# Designing a minibinder against an aromatic site on a DUF2147 protein

A surface that mixes exposed aromatic rings with positive charges poses two chemical problems at once. The rings offer broad faces for burial, while the charged groups beside them need water or a polar partner. Such a site was the subject of this work, on a DUF2147 domain-containing protein from Weeksellaceae, and the binder was a helical protein of 87 residues. Nothing was measured in the laboratory: the structures were computed, and each effect was judged from the predicted interface.

Target sequence: MKKNWLLFLLLCSIAISAQYSEDDVLGKWIAEDRSVAVEVFKVNQNFRAKVVWFDDRLGSGIPMHERKDTDNPNPKLRHRKIIGMEILEGLKYKPGSQSWENGKIYDATSGRYWDSSARITKTGLLKVRGYWKFKWIGKTMTFIKINESSFTKK

Starting binder sequence: DEDNTEAGQKRKEKALRKAIRGLKKGMSIKDALRMAKGAGVSKKFLKKLKAVFEAVEADAAAQGGKEVLIAELTMKEPLLVDALRAQ

The two are predicted to dock like this:
């Protein structure tokens, strides 16, 4: 490799792209069926997500900001609001598979916890899978990135 | 087209639900798998079913036995049926 600015700029671009791929999961995502939106964030190498919006015409009909986690198996958690509730935790990025693995996801509709994994498709869709022990027994929800650049003025 | 073999798919799904019901009542995994096999469930999917049934029974034995087994099989039934449909 020659010591010139072109090769240096190329290496910098590659390093930025590689670093950015782990963090591509961060931010706000809305389910493809528009049932729910979440915000993915990172704490100490673990990826977590919280509910930021959901379609309150589904389920009980109680308004979004008043709806509570009433089906939780732990009675002490049943009074918490669905908005702001963390539903995904413990995901860790695996560079070899370019996926986020070994997480847990909570489904407030069923009151159950699942093992979780996630990946981003070539078209930029986030696929979050909740499964029981084996990835083939479970459910996948597909999310569309909420376009943060649409509100950024630069 | 597998989606158009409605009678065959319904037979497999009915047998899977019957096998799960049998497990809740004490049927062995071997007999439950034989029932699904008899309805035409593939060898590949039978291997997957065996792994899930064994894991559910092991978890139930560790956590509270029969009541846990029934609850876990009931919850997983729609997921197993969905997986069968995806064959």
């Amino acid at each position: 490799m020659k010591k010139n600015w072109l090769l240096f700029l190329l290496l910098c671009s590659i390093a930025i792209s590689a670093q950015y791929s782990e963090d591509d999961v961060l931010g706000k995502w809305i389910a493809e069926d528009r049932s729910v939106a979440v915000e993915v964030f990172k704490v100490n190498q673990n990826f977590r997500a919280k509910v930021v919006w959901f379609d309150d015409r589904l389920g009980s009909g109680i308004p979004m900001h008043e709806r509570k986690d009433t089906d939780n198996p732990n009675p002490k958690l049943r009074h918490r609001k669905i908005i702001g509730m963390e539903i995904l935790e413990g995901l860790k990025y695996k560079p070899g598979s370019q996926s986020w693995e070994n997480g847990k996801i909570y489904d407030a509709t069923s009151g159950r916890y699942w093992d979780s994994s996630a990946r981003i498709t070539k078209t930029g869709l986030l696929k979050v899978r909740g499964y029981w022990k084996f990835k083939w027994i479970g459910k996948t929800m597909t999310f569309i990135k909420i376009n943060e650049s649409s509100f950024t003025k630069k | 087209d597998e989606d158009n073999t409605e009678a065959g798919q319904k037979r497999k799904e009915k047998a899977l639900r019957k096998a799960i019901r049998g497990l809740k009542k004490g049927m062995s995994i071997k007999d439950a798998l034989r029932m699904a096999k008899g309805a035409g469930v593939s060898k590949k999917f039978l291997k997957k079913l065996k792994a899930v049934f064994e894991a559910v029974e092991a978890d139930a034995a560790a956590q509270g036995g029969k009541e846990v087994l029934i609850a876990e099989l009931t919850m997983k039934e729609p997921l197993l049926v969905d997986a069968l449909r995806a064959q």

On the target, R112, W114, G138 and K139 lay in strands, and W132, K133, F134, W136 and I137 in loops. All residues numbered 87 or lower belong to the binder, which met the site with helices 3 and 4. Each variant was made from, and compared with, the best design up to that point, called the parent.

## K48F and A51L

The first variant combined K48F and A51L in helix 3. K48 had rested against the target's W136, and A51 had only grazed F134. Predicted binding was much weaker, and the starting design remained the parent. The model could not place the variant with confidence, so its contacts were unknown. The added bulk may have crowded the aromatic loop, although neither mutation was tested alone.

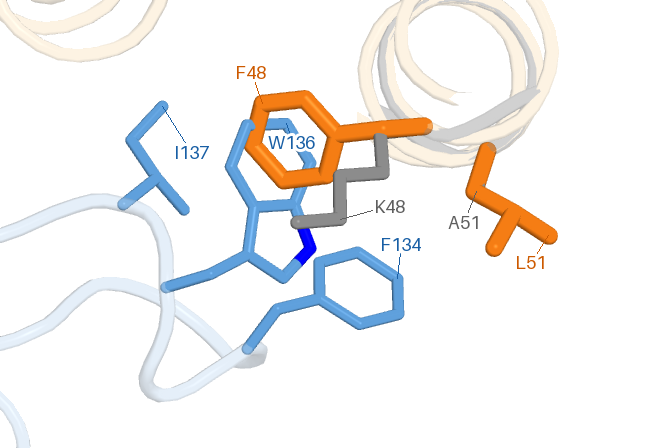
K48F and A51L laid onto the parent's pose near F134, W136 and I137, with old side chains in gray, new ones in orange and target residues in blue. These views use one predicted model apiece and draw its polar contacts as dashes; the text goes by what most predictions agree on, which may be fewer bonds.

## D59P and E72R

D59P and E72R each replaced an acid that formed a salt bridge, D59 in helix 3 with the target's K133 and E72 in helix 4 with R112. The pair was dropped after predicted binding weakened sharply. No reliable pose emerged. Proline lacks the backbone hydrogen that a helix uses for bonding, and arginine at 72 would face another positive charge, so either could have been responsible.

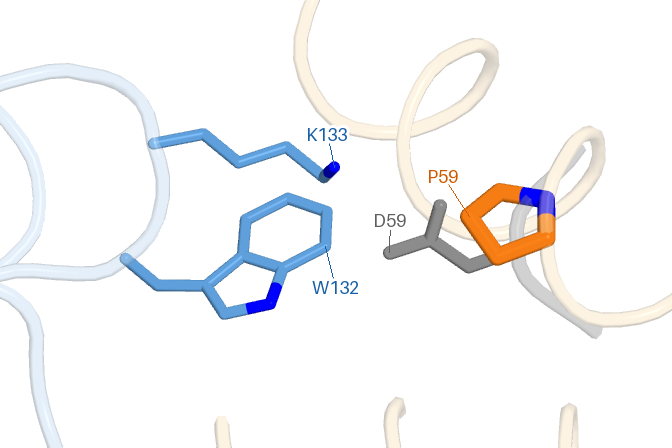
D59P laid onto the parent's pose, with the target's W132 and K133.

## K76P

K76P replaced a helix 4 lysine that lay against the target's W132 and I137, with its charge close to the like charge of R112. Predicted binding became far weaker, and the parent was kept. The variant's position on the target was uncertain. Any relief from repulsion was probably outweighed by proline distorting a helix that carried much of the interface.

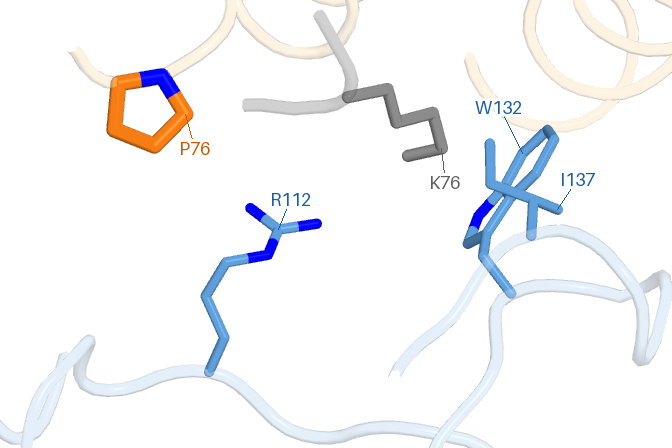
K76P laid onto the parent's pose, with the target's R112, W132 and I137.

## M75R and L79I

M75R and L79I lay a turn apart in helix 4. M75 had leaned on the target's R112, while L79 had reached W114, I137, G138 and K139. This variant was predicted to bind much more weakly and was set aside. Without a dependable pose, the cause could only be inferred. Arginine at 75 may have repelled R112, or isoleucine, which branches closer to the backbone than leucine, may have fitted poorly against the strands.

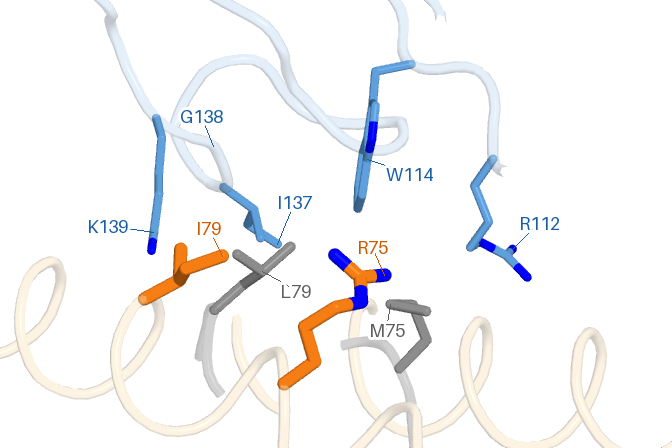
M75R and L79I, with the target's R112, W114, I137, G138 and K139.

## V52A and M75P

V52A shortened a helix 3 side chain that touched the target's F134, W136 and I137, and M75P replaced the methionine against R112. Together they gave far weaker predicted binding, leaving the starting design as the parent. No trustworthy arrangement of the complex was found. A proline within helix 4 was the likelier cause, but this variant could not separate the two mutations.

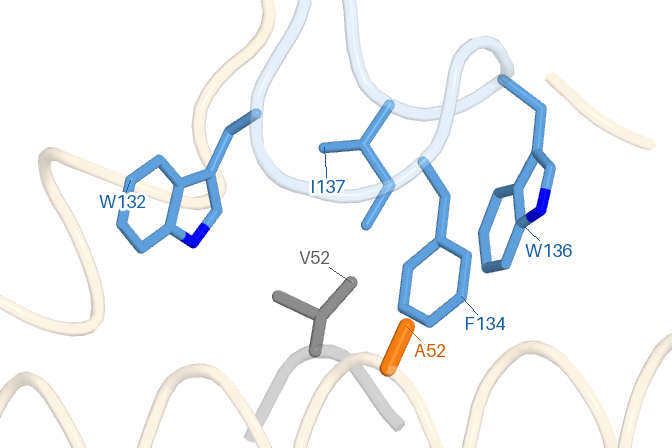
V52A, with the target's W132, F134, W136 and I137.

## M75F and K76L

M75F and K76L changed neighbouring residues in helix 4: the methionine on the target's R112, and the lysine that touched W132 and I137 near that same arginine. Predicted binding was stronger, and this variant became the parent.

F75 kept the contact with R112 and also reached W114 and W132. L76 lay against W132 but no longer against I137. A phenyl ring can pack with tryptophans and interact favourably with an arginine's flat, charged group, while leucine offers a nonpolar surface without lysine's repulsion. Both effects plausibly helped, though their shares were unknown. The gain came despite the loss of the salt bridge between E72 and R112 and of the contact between L79 and G138.

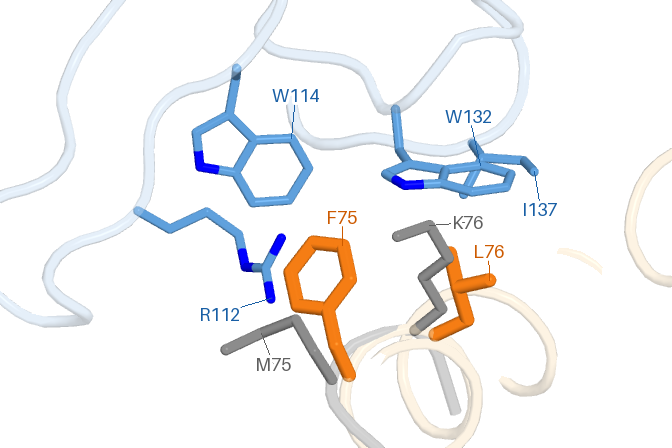
M75F and K76L, with the target's R112, W114, W132 and I137.

## V52A

V52A was next made alone, in the parent carrying F75 and L76. It trimmed the valine that had met the target's F134, W136 and I137. The result was stronger predicted binding, and A52 was carried forward with F75 and L76.

The alanine touched only W136, while L79 regained its contact with G138. A smaller side chain may have let the helices settle more comfortably around the protruding loop. The result also pointed to proline as the problem when V52A was paired with M75P, although that comparison involved a different parent.

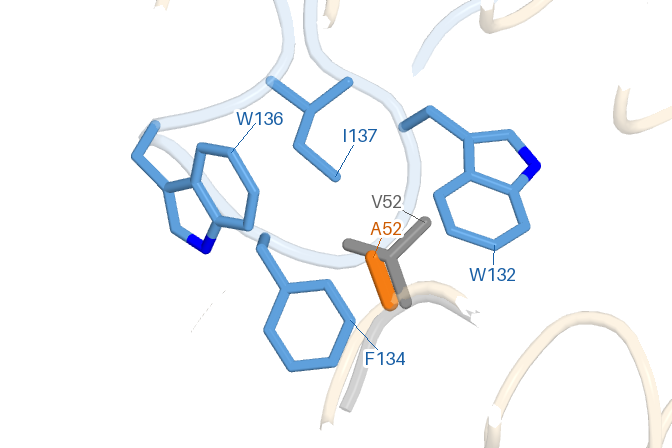
V52A, with the target's W132, F134, W136 and I137.

## L49H and L76Q

L49H and L76Q replaced two leucines with more polar residues. L49 in helix 3 had just brushed the target's W136, and L76 in helix 4 had rested on W132. Predicted binding fell steeply, so both leucines were retained. The model offered no convincing pose. Glutamine may have made a poorer cover for W132, or histidine may have disturbed the binder's own packing.

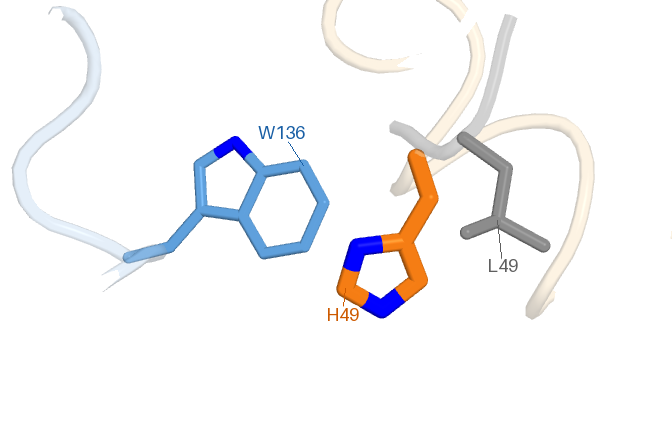
L49H laid onto the parent's pose, with the target's W136.

## N4D and K24M

N4D lay in a loop near the binder's N-terminus and K24M in helix 1. Neither original residue had a stable contact with the target. Predicted binding was essentially unchanged, and the parent stood. The replacements also stayed clear of the target, which probably explained why the shift in charge mattered so little.

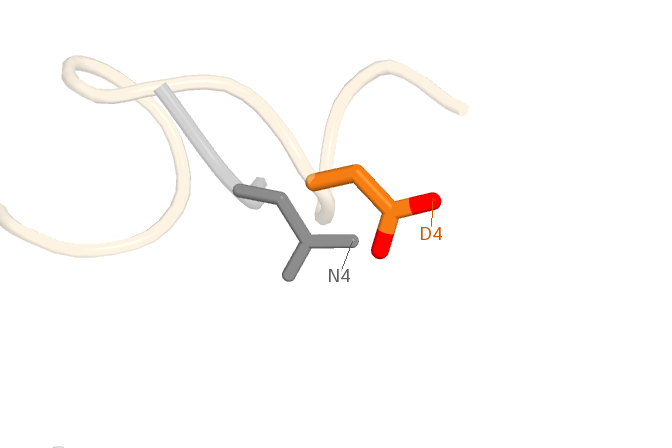
N4D, with no target residue close enough to be drawn.

## A36I

A36I enlarged a helix 2 residue that made no lasting contact with the target. Binding was predicted to be about the same, and the mutation was not kept. Isoleucine made no such contact either, so its extra nonpolar surface apparently added nothing to the interface.

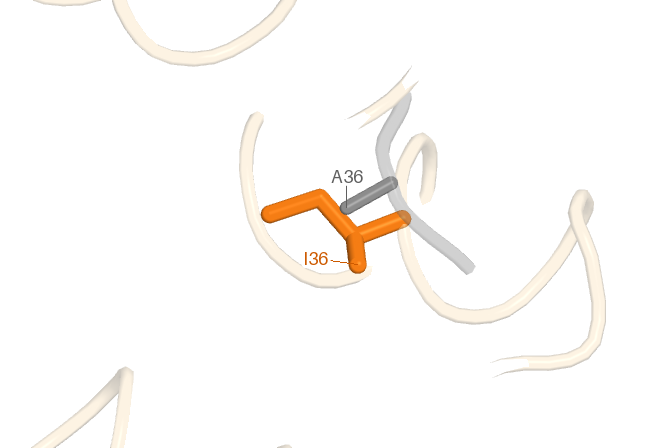
A36I, with no target residue near enough to be shown.

## A55P and E72D

A55P altered a helix 3 alanine that in this parent sat against the target's W132, K133 and F134. E72D shortened a glutamate that now only skimmed W132. A large weakening of predicted binding followed, and the variant was discarded.

P55 kept just a faint contact with K133, and A51 lost its packing against F134. D72 formed a salt bridge with R112, but this did not rescue the variant. The pattern suggested that proline had disturbed the fit of helix 3 against the loop, although its effect was not isolated.

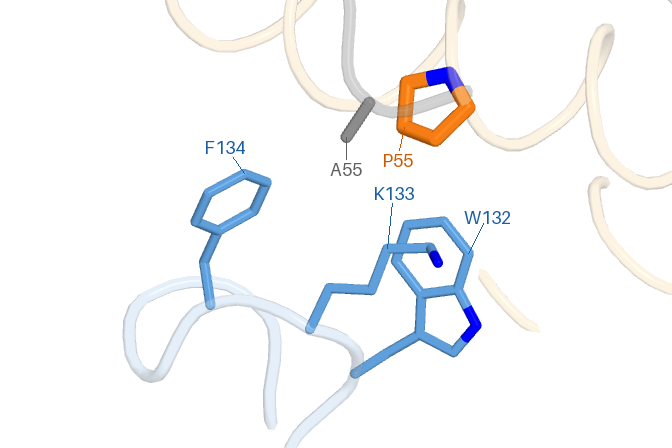
A55P, with the target's W132, K133 and F134.

## R34K

R34K exchanged one basic residue for another in helix 2, where the arginine had no steady partner on the target. Predicted binding held level, and the parent was unchanged. The lysine found no partner either, as might be expected of a conservative mutation outside the interface.

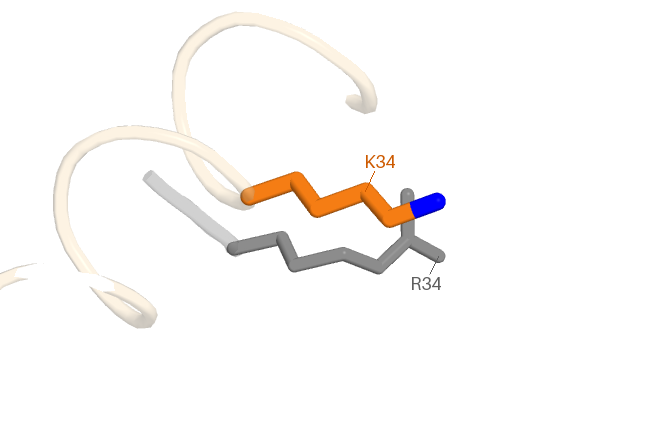
R34K, with no target residue within drawing distance.

## A58K

A58K placed a long, charged side chain in helix 3, where alanine had not consistently touched the target. There was no appreciable change in predicted binding, and A58 stayed. K58 did not engage the target. L79 lost its contact with G138, which suggested that this particular contact counted for little by itself.

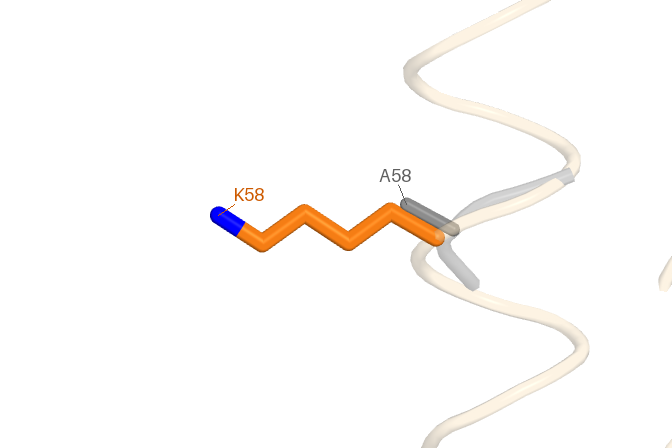
A58K, with no target residue close enough to appear.

## A83M

A83M lengthened the helix 4 residue that lay against the target's W136. Predicted binding was weaker, and the alanine was retained.

Methionine still touched W136, but F45 and A52 lost their contacts with that ring, and A51 lost its contact with F134. The larger side chain probably acted as a wedge, holding helix 3 away from the loop. A mutation in one helix thus cost contacts in the other, even though its own contact survived.

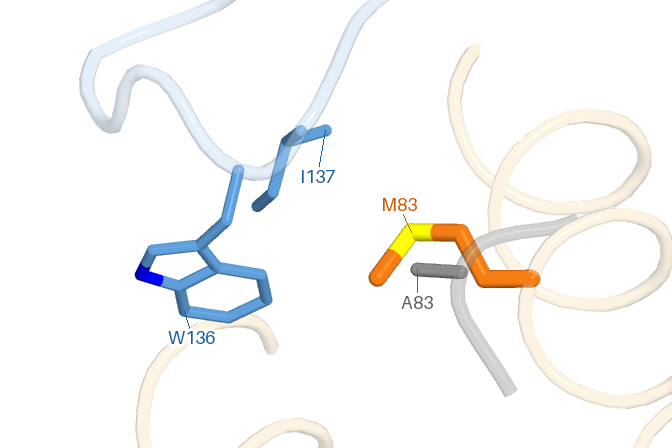
A83M, with the target's W136 and I137.

## E54K and E67D

E54K reversed a charge in helix 3, and E67D shortened an acid in helix 4. Neither glutamate had held a contact with the target. The variant roughly matched the parent in predicted binding and was not adopted. Both new residues remained out of contact, suggesting that lying on an interface helix did not alone make a position sensitive.

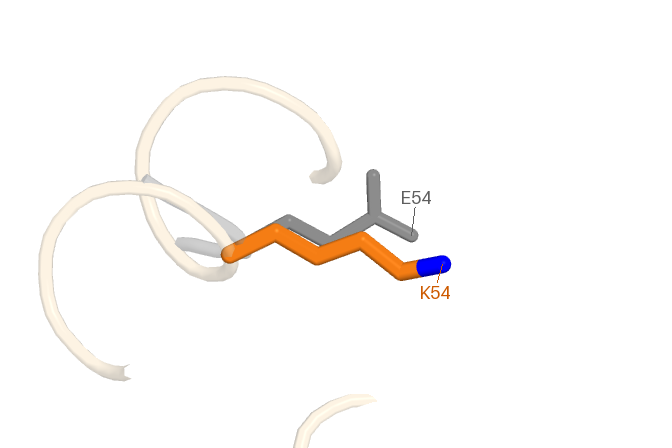
E54K, with no target residue near enough to be drawn.

## K44S

K44S removed a positive charge from helix 3, at a residue with no persistent target contact. Predicted binding hardly differed, so the parent was kept. Serine likewise made no contact, and the lysine had presumably been too far from the target's basic residues for its removal to matter.

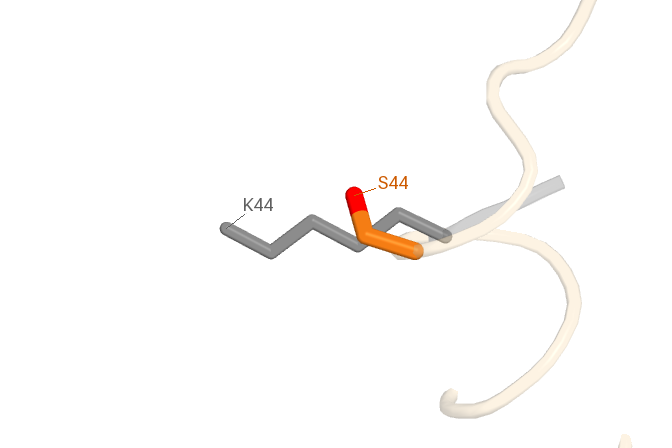
K44S, with no target residue close enough to be shown.

## L80I

L80I changed the branching of a helix 4 side chain that packed against the target's W136 and I137. Predicted binding was comparable to that of the parent, which was retained. Isoleucine met both of the same residues, so this position appeared to accept either shape of aliphatic side chain.

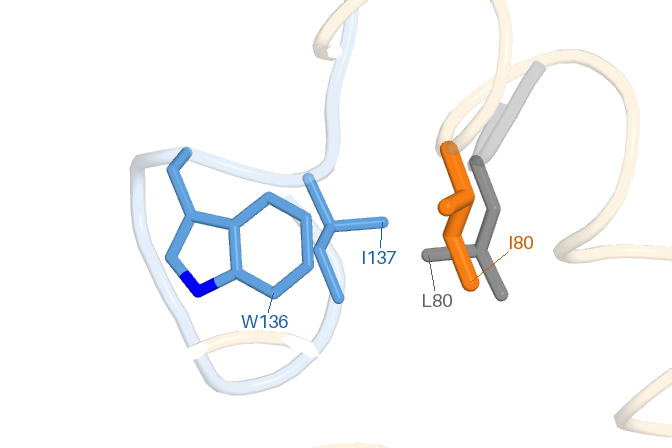
L80I, with the target's W136 and I137.

## The final design and the requirements of the site

The best design carried V52A, M75F and K76L. Its predicted binding was far stronger than that of the starting design, and its interface was modelled with confidence.

Final binder sequence: DEDNTEAGQKRKEKALRKAIRGLKKGMSIKDALRMAKGAGVSKKFLKKLKAAFEAVEADAAAQGGKEVLIAELTFLEPLLVDALRAQ

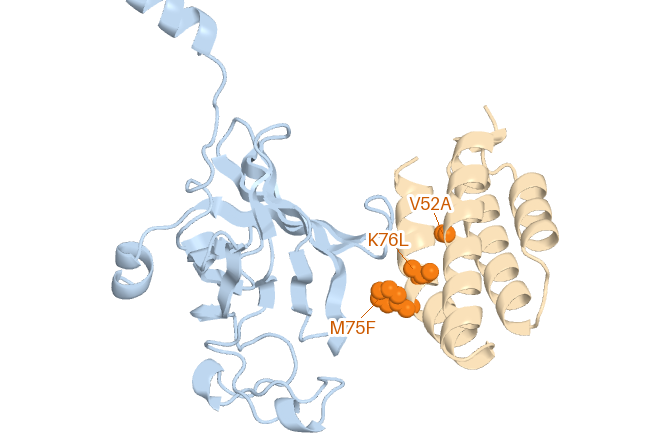
The whole final complex, with the target in pale blue, the binder in pale orange and the side chains that differ from the start as orange spheres.

The predictions favoured a largely nonpolar face, formed by two intact helices, around the target's aromatic loop. The target's W136 was held by F45, K48, A52, L80 and A83, and its W132 by A55, V56, F75 and L76. Small residues suited the places closest to the loop: alanine was preferred to valine at 52 and to methionine at 83, while A51 and A55 lay against F134.

Toward the strands, the favoured combination was an aromatic ring at 75, against the target's R112, W114 and W132, with leucine at 76. L79 covered W114 and the stretch from I137 to K139, and position 80 accepted leucine or isoleucine. D59 supplied a salt bridge to K133, though its contribution was never isolated, whereas the bridge from 72 to R112 was dispensable.

The predictions argued against proline in the interface helices and against extra bulk beside W136. With less certainty, because the evidence came from paired mutations, they also disfavoured positive charge near R112 and polar replacements for the leucines at 49 and 76. The mutations tried away from the contact face left predicted binding about where it was.